An exposed β-strand poses a chemical problem with several parts. Its backbone offers hydrogen bonds in a fixed geometry, while the surrounding side chains mix nonpolar surface with charges of both signs. The site considered here, on a cytotoxin from the Terrabacteria group, is of this kind, and the binder is a 91-residue miniprotein. All structures and binding outcomes below are computed predictions, and none comes from an experiment.

Target sequence: MIVGRTERFKRAAKKLSREDRARLDRALERFAQNPSHPSLGVKRIQATDRIWEGRASDSLRFTFERIEAGIVLRNVGAHDETLKNP

Starting binder: MSLKKLEYPSKEEFIEDFAKLLKELEEEGVSKEKLKKLKPGFKKNEETNKPYVAVEVGGPNTIDFYEPLKSGNPEEVKEILKKILKELASQ

Modelled complex:
Amino acid sequence: MIVGRTERFKRAAKKLSREDRARLDRALERFAQNPSHPSLGVKRIQATDRIWEGRASDSLRFTFERIEAGIVLRNVGAHDETLKNP
Amino acid sequence: MSLKKLEYPSKEEFIEDFAKLLKELEEEGVSKEKLKKLKPGFKKNEETNKPYVAVEVGGPNTIDFYEPLKSGNPEEVKEILKKILKELASQ
Repeated sequence: MIVGRTERFKRAAKKLSREDRARLDRALERFAQNPSHPSLGVKRIQATDRIWEGRASDSLRFTFERIEAGIVLRNVGAHDETLKNP
Repeated sequence: MSLKKLEYPSKEEFIEDFAKLLKELEEEGVSKEKLKKLKPGFKKNEETNKPYVAVEVGGPNTIDFYEPLKSGNPEEVKEILKKILKELASQ
């Protein structure tokens, strides 16, 4: 699975604590092995055609688009912020 | 799973393949107007000093690409790049 990272995602990830960064990394590892893993809660964001959301923890979300070869990561952060700015 | 930058053998090959693949995709019917927004990004893995796949998508927006560290029989990076460009041009 190929993973793209946008500049916005990279900036958002830099703001995360070390602990949240580790949660994100573990979530992306689970996603790569099983995109349907129950803990990830992957769903398409209703207001969009192409943007999906996954859970890195109860409070931490990431957003992405699907591509044939994998995903392109768009944003990461608190649940409300990533839904307002997917 | 750990990720690593999707490295290319050389900057010159990346530039040449990028241009050739845009031509191939246009000949296959992908919109020329969308393809012309895609530019190669000039980024280097500081640990290996090799270029890696990065694509500028209209203006200052760049997407960096990564692959799993565990690769059994990896697809050639040029074929991966073609898939990336085709998908980016579809949106």

The binder's fourth strand pairs with the target's first: binder T62, D64 and Y66 form backbone hydrogen bonds with target E7, R5 and V3, respectively. Between them, binder I63 and F65 lie against target G4 and V72, with F65 also reaching target I2. The binder's third helix runs past target I67, E68 and R50. Each design is compared with the baseline, the best sequence so far, which is initially the starting binder.

The first design carries E87K, in the binder's third helix, and its predicted binding is much weaker. The glutamate forms a salt bridge with target R50, hydrogen-bonds to the backbone of target E68 and rests against target I67. Lysine keeps only the I67 contact, and new packing elsewhere does not compensate. A likely liability is the positive charge placed near the target's arginine.

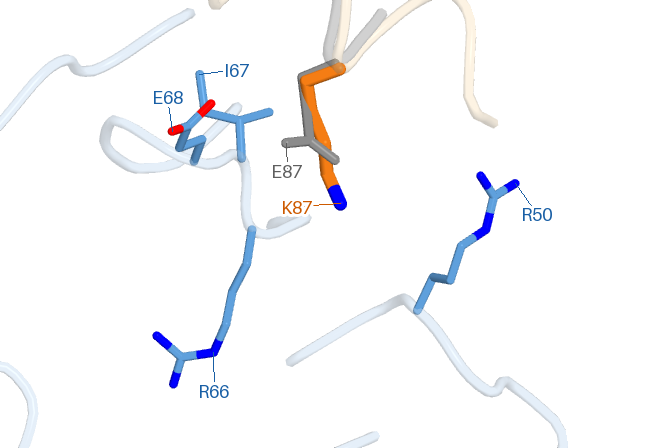
Binder mutation E87K near target R50, I67 and E68, with the old side chain in gray, the new one in orange and target residues in blue. Only one of the repeated predictions is pictured each time, with dashes for its possible hydrogen bonds; the discussion ignores those that don't recur across predictions.

Combining T62S with E87K also underperforms in silico by a wide margin. The complex has no reliable model, so the fate of the backbone bond from binder position 62 to target E7 is unknown. Since E87K is damaging alone, little can be learned about the serine.

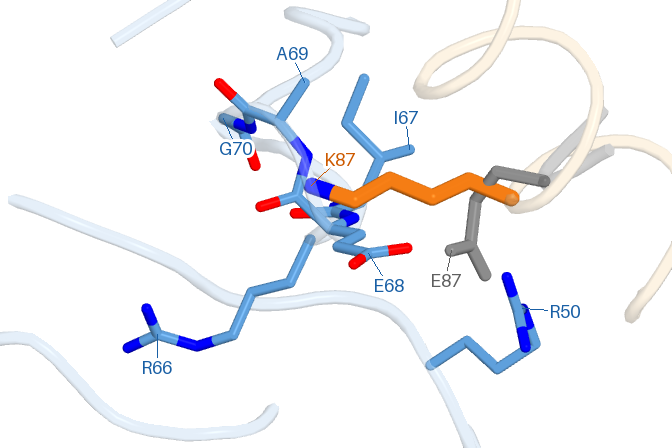
E87K near target R50, I67 and E68, with the variant overlaid on the baseline pose.

K43Q, in a binder loop, is predicted to diminish binding. The lysine forms a salt bridge with target E7, although it also lies near the like-charged target K10. Neutral glutamine makes no lasting contact, and a hydrogen bond between binder M1 and target E29 also disappears. The attraction to E7 appears to be worth more than the repulsion from K10 costs.

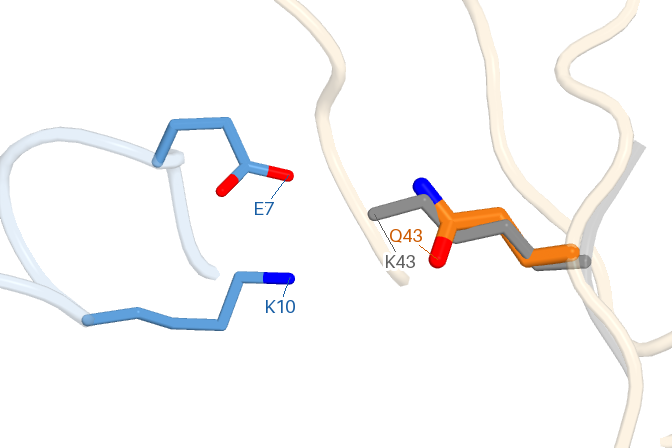
K43Q beside target E7 and K10.

With T62R, the design outperforms the baseline in silico. Threonine engages target E7 through the backbone alone. Arginine preserves that bond, lays its long side chain against E7 and forms a salt bridge with it, while binder K43 gives up its own. Target K10 is again close, but holding E7 by backbone and side chain from a single residue plausibly outweighs this. T62R is carried forward into the baseline.

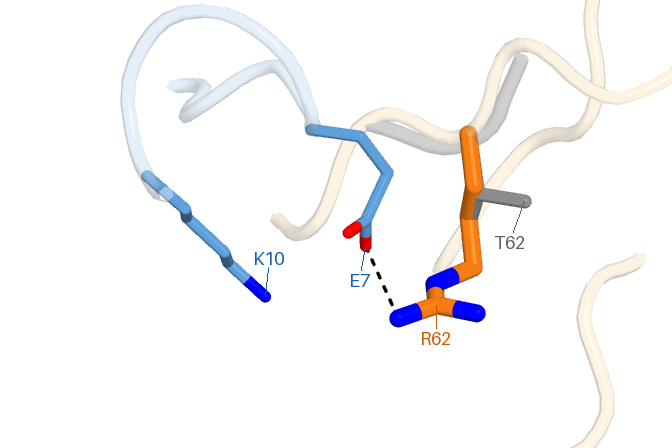
T62R beside target E7 and K10.

Predicted binding is far weaker when F65N and I80V are introduced together. In the baseline, binder F65 covers target I2 and G4, and binder I80, in the third helix, also meets I2. The variant yields no dependable pose. Both mutations remove nonpolar bulk from the same patch, a reasonable explanation that leaves their individual costs unknown.

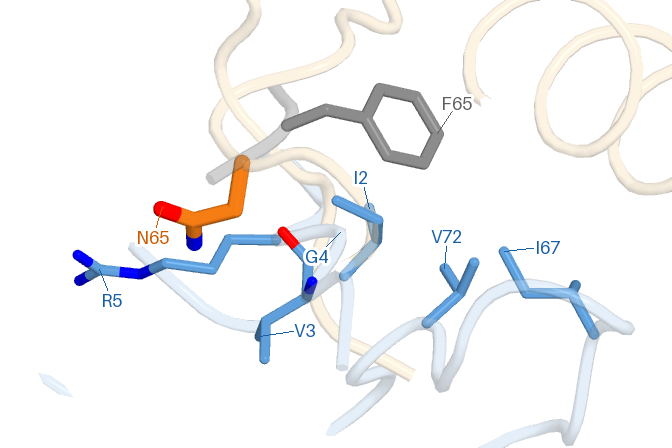
F65N near target I2, G4 and V72, with the variant superimposed on the baseline pose.

The pair Y66E and S90Y is predicted to diminish binding sharply. Binder Y66 bonds to the backbone of target V3 and lies against target R5. Glutamate might seem a natural partner for that arginine, yet it only grazes R5, and the backbone bond is gone. At the end of the binder's third helix, tyrosine loses the hydrogen bond between S90 and target R50 and finds no stable substitute. Either loss could matter.

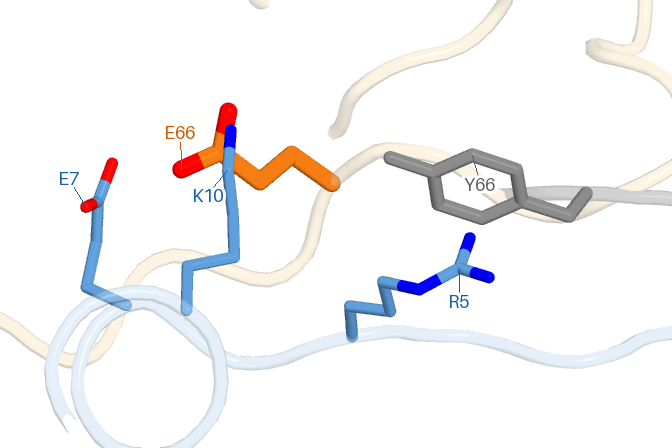
Y66E near target R5, E7 and K10, with the baseline binder overlaid on the new pose.

F65W on its own underperforms heavily in silico. The binder shifts, so that tryptophan leaves target I2 and G4 and instead packs against target E7 and bonds to its backbone. Binder R62 loses its hold on E7, which the return of the binder K43 salt bridge does not offset. The larger ring probably cannot fit where phenylalanine sits without disturbing the strand pairing.

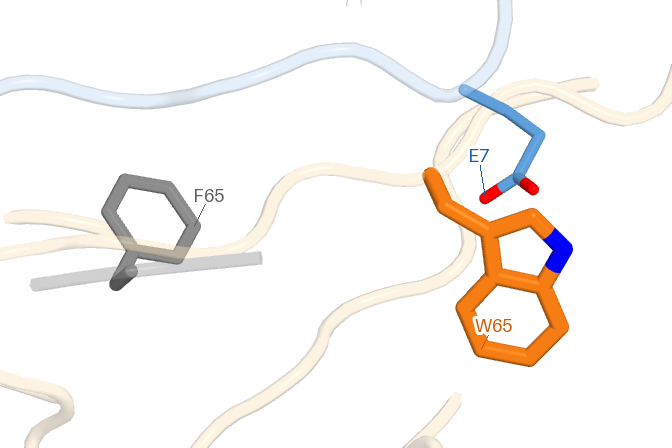
F65W beside target E7, with the baseline binder superimposed on the new pose.

A design with Y66H shows much weaker predicted binding. No trustworthy arrangement emerges to replace the tyrosine's contacts with target V3 and R5. Histidine is aromatic but smaller and more polar, which suggests that a ring as such is insufficient here.

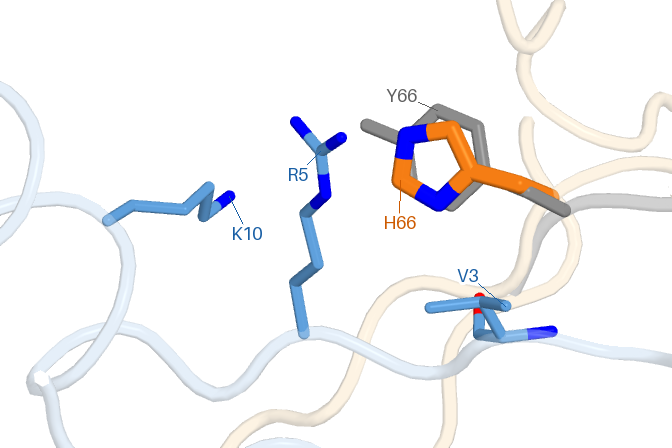
Y66H near target V3, R5 and K10.

Together, M1E and F65L are predicted to diminish binding greatly. Binder M1 rests on L28 of a target helix in the baseline, and binder F65 on target I2 and G4; the variant cannot be placed with confidence. Glutamate would bring a negative charge toward target D25 and E29, and leucine lacks the flat face of phenylalanine. Either change may be responsible.

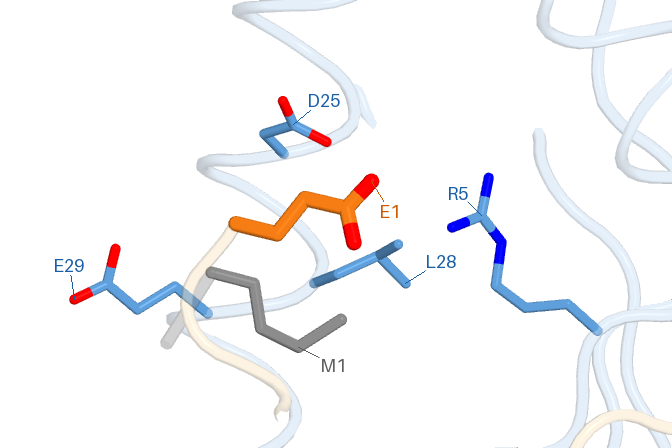
M1E near target D25, L28 and E29, with the variant overlaid on the baseline pose.

Lengthening a side chain of the binder's pairing strand, D64E, gives weaker predicted binding. Glutamate retains the backbone bond to target R5 and the salt bridge to target K10, and remains near the like-charged target E7. It no longer packs against K10, however, and packing also lapses between binder R62 and target E7 and between binder P68 and target M1. The extra methylene seems to loosen the fit even though the charge is conserved.

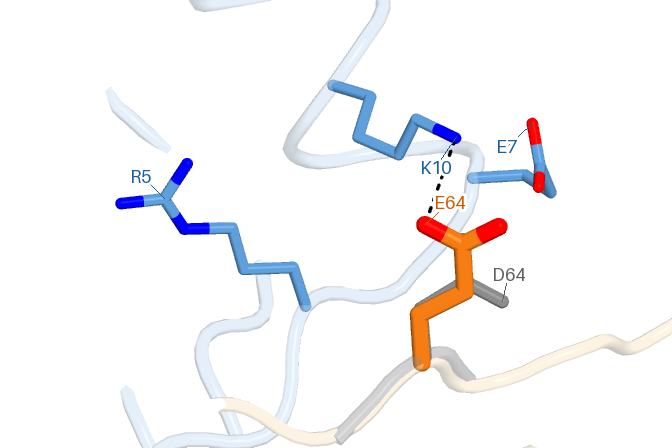
D64E among target R5, E7 and K10.

E87Q with Q91L leaves predicted binding essentially unchanged. Binder E87, which in this baseline simply rests on target I67, becomes a glutamine touching both I67 and target I2. The terminal leucine gives up the contacts of binder Q91 with target R50 and E65. The pose shifts, adding salt bridges from binder K50 to target E29 and from binder D64 to target R5, but shedding packing on target M1, V3 and G4. Gains and losses apparently balance, and neither mutation is kept.

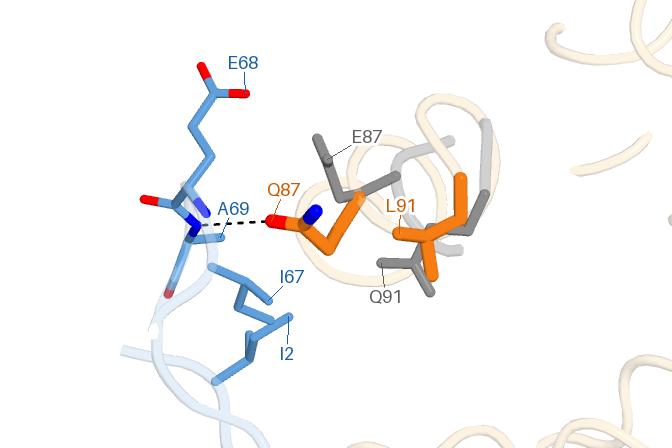
The design with E87Q and Q91L near target I2, I67 and E68, with the baseline binder overlaid on the new pose.

Applied to the baseline that contains R62, E87K underperforms severely in silico, and no credible pose is found. The glutamate here has no salt bridge to lose, only its packing on target I67. Because a design with neutral glutamine holds its ground, the trouble more likely comes from introducing lysine than from removing the acid.

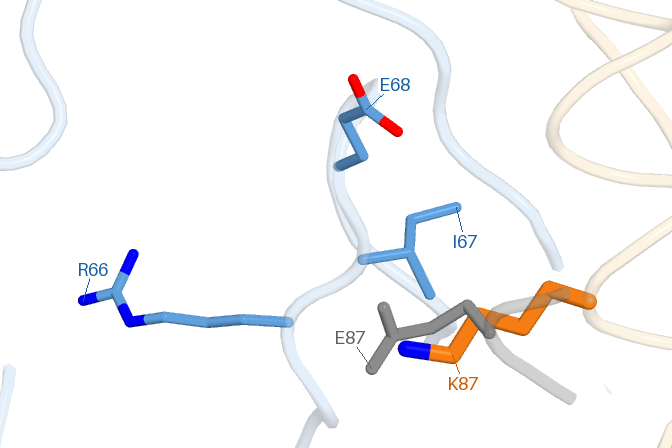
E87K near target R66, I67 and E68.

Predicted binding becomes far weaker with Y66D and E67R. Aspartate keeps the backbone bond to target V3 and exchanges the tyrosine's packing on target R5 for a salt bridge. Binder position 67 only brushes target M1 and I2, whichever residue it holds. The charge reversal there could contribute, but the new ion pair with R5 is evidently not enough to sustain this design.

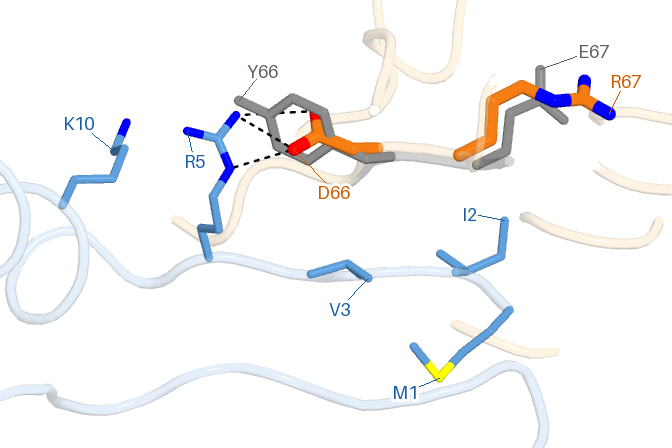
Y66D and E67R near target M1, I2, V3 and R5.

L3I combined with S90G is predicted to diminish binding substantially. Leucine in the binder's first strand packs against target V3, whereas isoleucine, branched closer to the backbone, hardly reaches it. Glycine forfeits the hydrogen bond between binder S90 and target R50 and may also loosen the end of the helix. The effects cannot be separated.

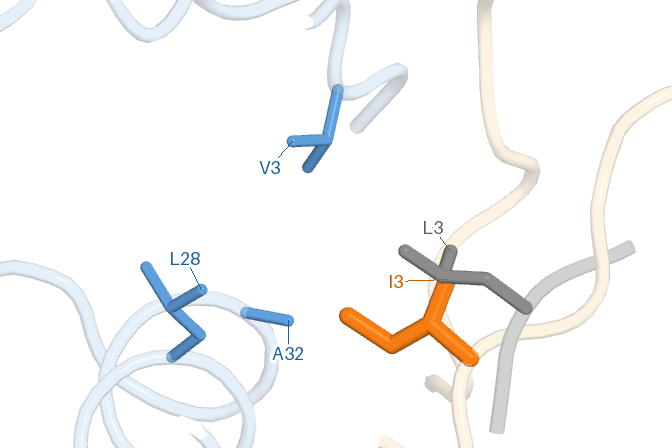
L3I near target V3, L28 and A32.

The design bearing F65L and Y66W falls far behind the baseline in silico. Both aromatic residues of the binder's pairing strand change, one shrinking over target I2 and G4 and the other growing beside target R5. No convincing complex results, so poor fit on either face of the strand remains only a possible cause.

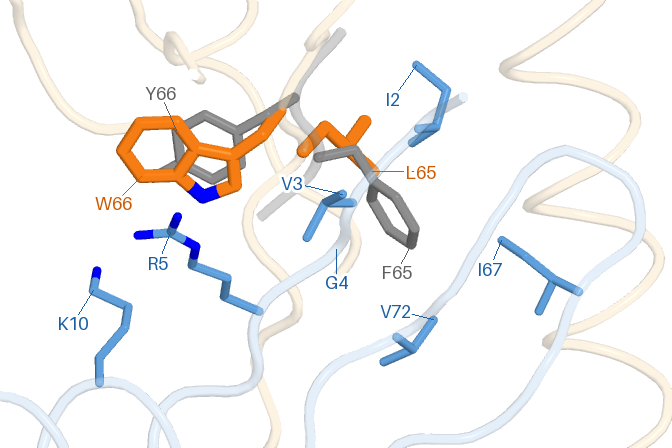
F65L and Y66W near target I2, V3, G4 and R5.

For R62H with F65V, predicted binding is much weaker. Histidine makes no consistent contact where arginine held target E7, and the binder adopts a different pose in which valine touches E7 instead of target I2 and G4. Losing a charged anchor and a broad nonpolar contact at once probably leaves too little to fix the strand in place.

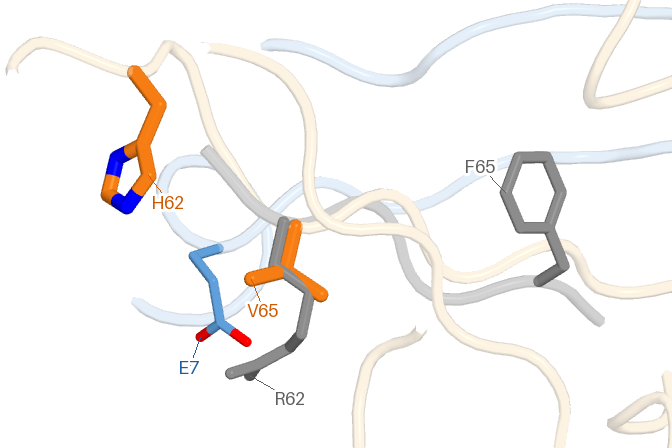
R62H and F65V with target E7, the baseline binder superimposed on the new pose.

Y66F, which removes just a hydroxyl group, underperforms markedly in silico. Phenylalanine keeps both the backbone bond to target V3 and the packing on target R5. Elsewhere, binder R62 stops packing on target E7, and binder P68 leaves target M1. These modest changes do not explain so large a drop, though the result points to a role for the hydroxyl.

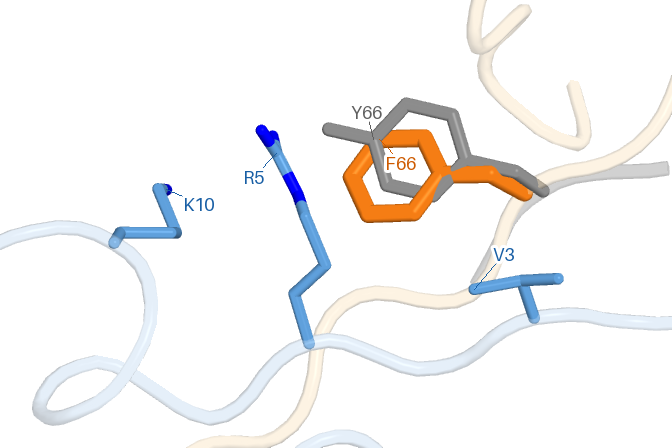
Y66F near target V3, R5 and K10.

Pairing Y66W with P68Q is predicted to diminish binding steeply. Tryptophan moves onto target I2, G4, I67 and V72, much of it the territory of binder F65, while glutamine scarcely touches target M1, on which the proline rested. Binder F65 and E67 now make the backbone bonds to target R5 and V3, and binder R62 loses target E7. The strand has slipped by a residue, perhaps because the large ring is drawn to the nonpolar patch.

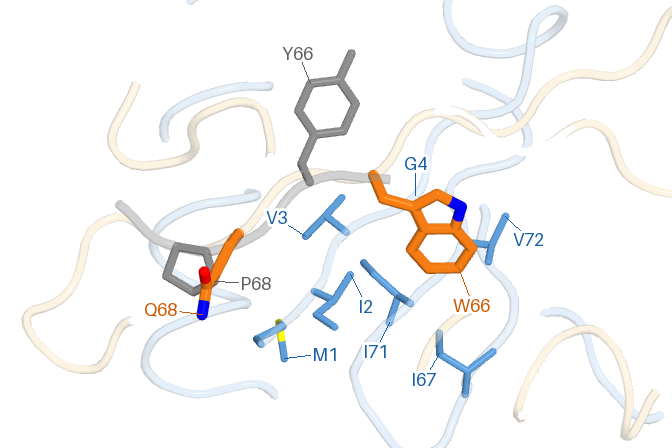
Y66W and P68Q near target M1, I2, G4, I67 and V72.

I63V together with E87S is predicted to boost binding. The smaller valine keeps the isoleucine's contacts with target G4 and V72 and adds one with target R5, possibly because the strands settle closer. Serine still rests on target I67 and restores a hydrogen bond to the backbone of target E68, without placing a negative charge beside that glutamate. Neither mutation is tested alone, so the gain belongs to the pair, and both are carried forward.

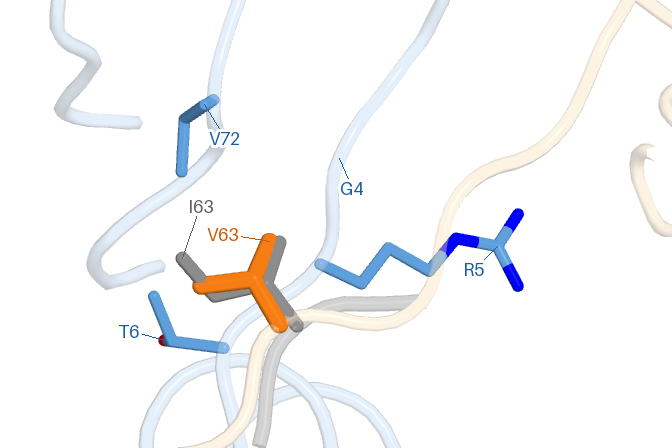
I63V near target G4, R5 and V72.

This design, with T62R, I63V and E87S, is the best overall. Its interface is modelled with confidence, and its predicted binding is far stronger than that of the starting binder.

Final binder: MSLKKLEYPSKEEFIEDFAKLLKELEEEGVSKEKLKKLKPGFKKNEETNKPYVAVEVGGPNRVDFYEPLKSGNPEEVKEILKKILKSLASQ

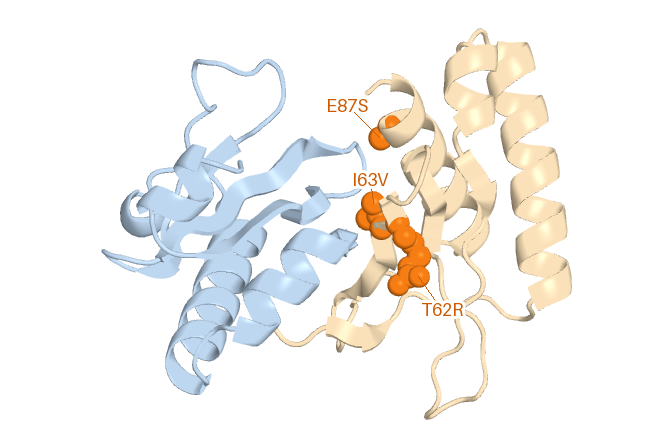
The final complex, with the target in pale blue, the binder in pale orange and the side chains that differ from the start as orange spheres.

The predictions favor a binder whose positions 62, 64 and 66 stay in register with the backbone of target E7, R5 and V3. Along that strand, they favor arginine at 62 to pair with target E7, the short acid aspartate at 64 for target K10, and tyrosine at 66 against target R5. On the opposite face, phenylalanine at 65 covers target I2, G4 and V72, beside a compact nonpolar residue at 63. Valine there does well in combination with a small, neutral hydrogen-bonding serine at 87, next to target I67 and E68.

Around this core, the best design retains binder L3 against target V3, I80 against target I2 and P68 against target M1, along with binder M1 and S90, although these positions are changed only in paired mutations. The predictions argue against lysine at binder position 87, a longer acid at 64, and leaving target E7 without a positive partner. They also disfavor replacing either F65 or Y66: every design that does so has far weaker predicted binding, even when the substitute is another aromatic residue.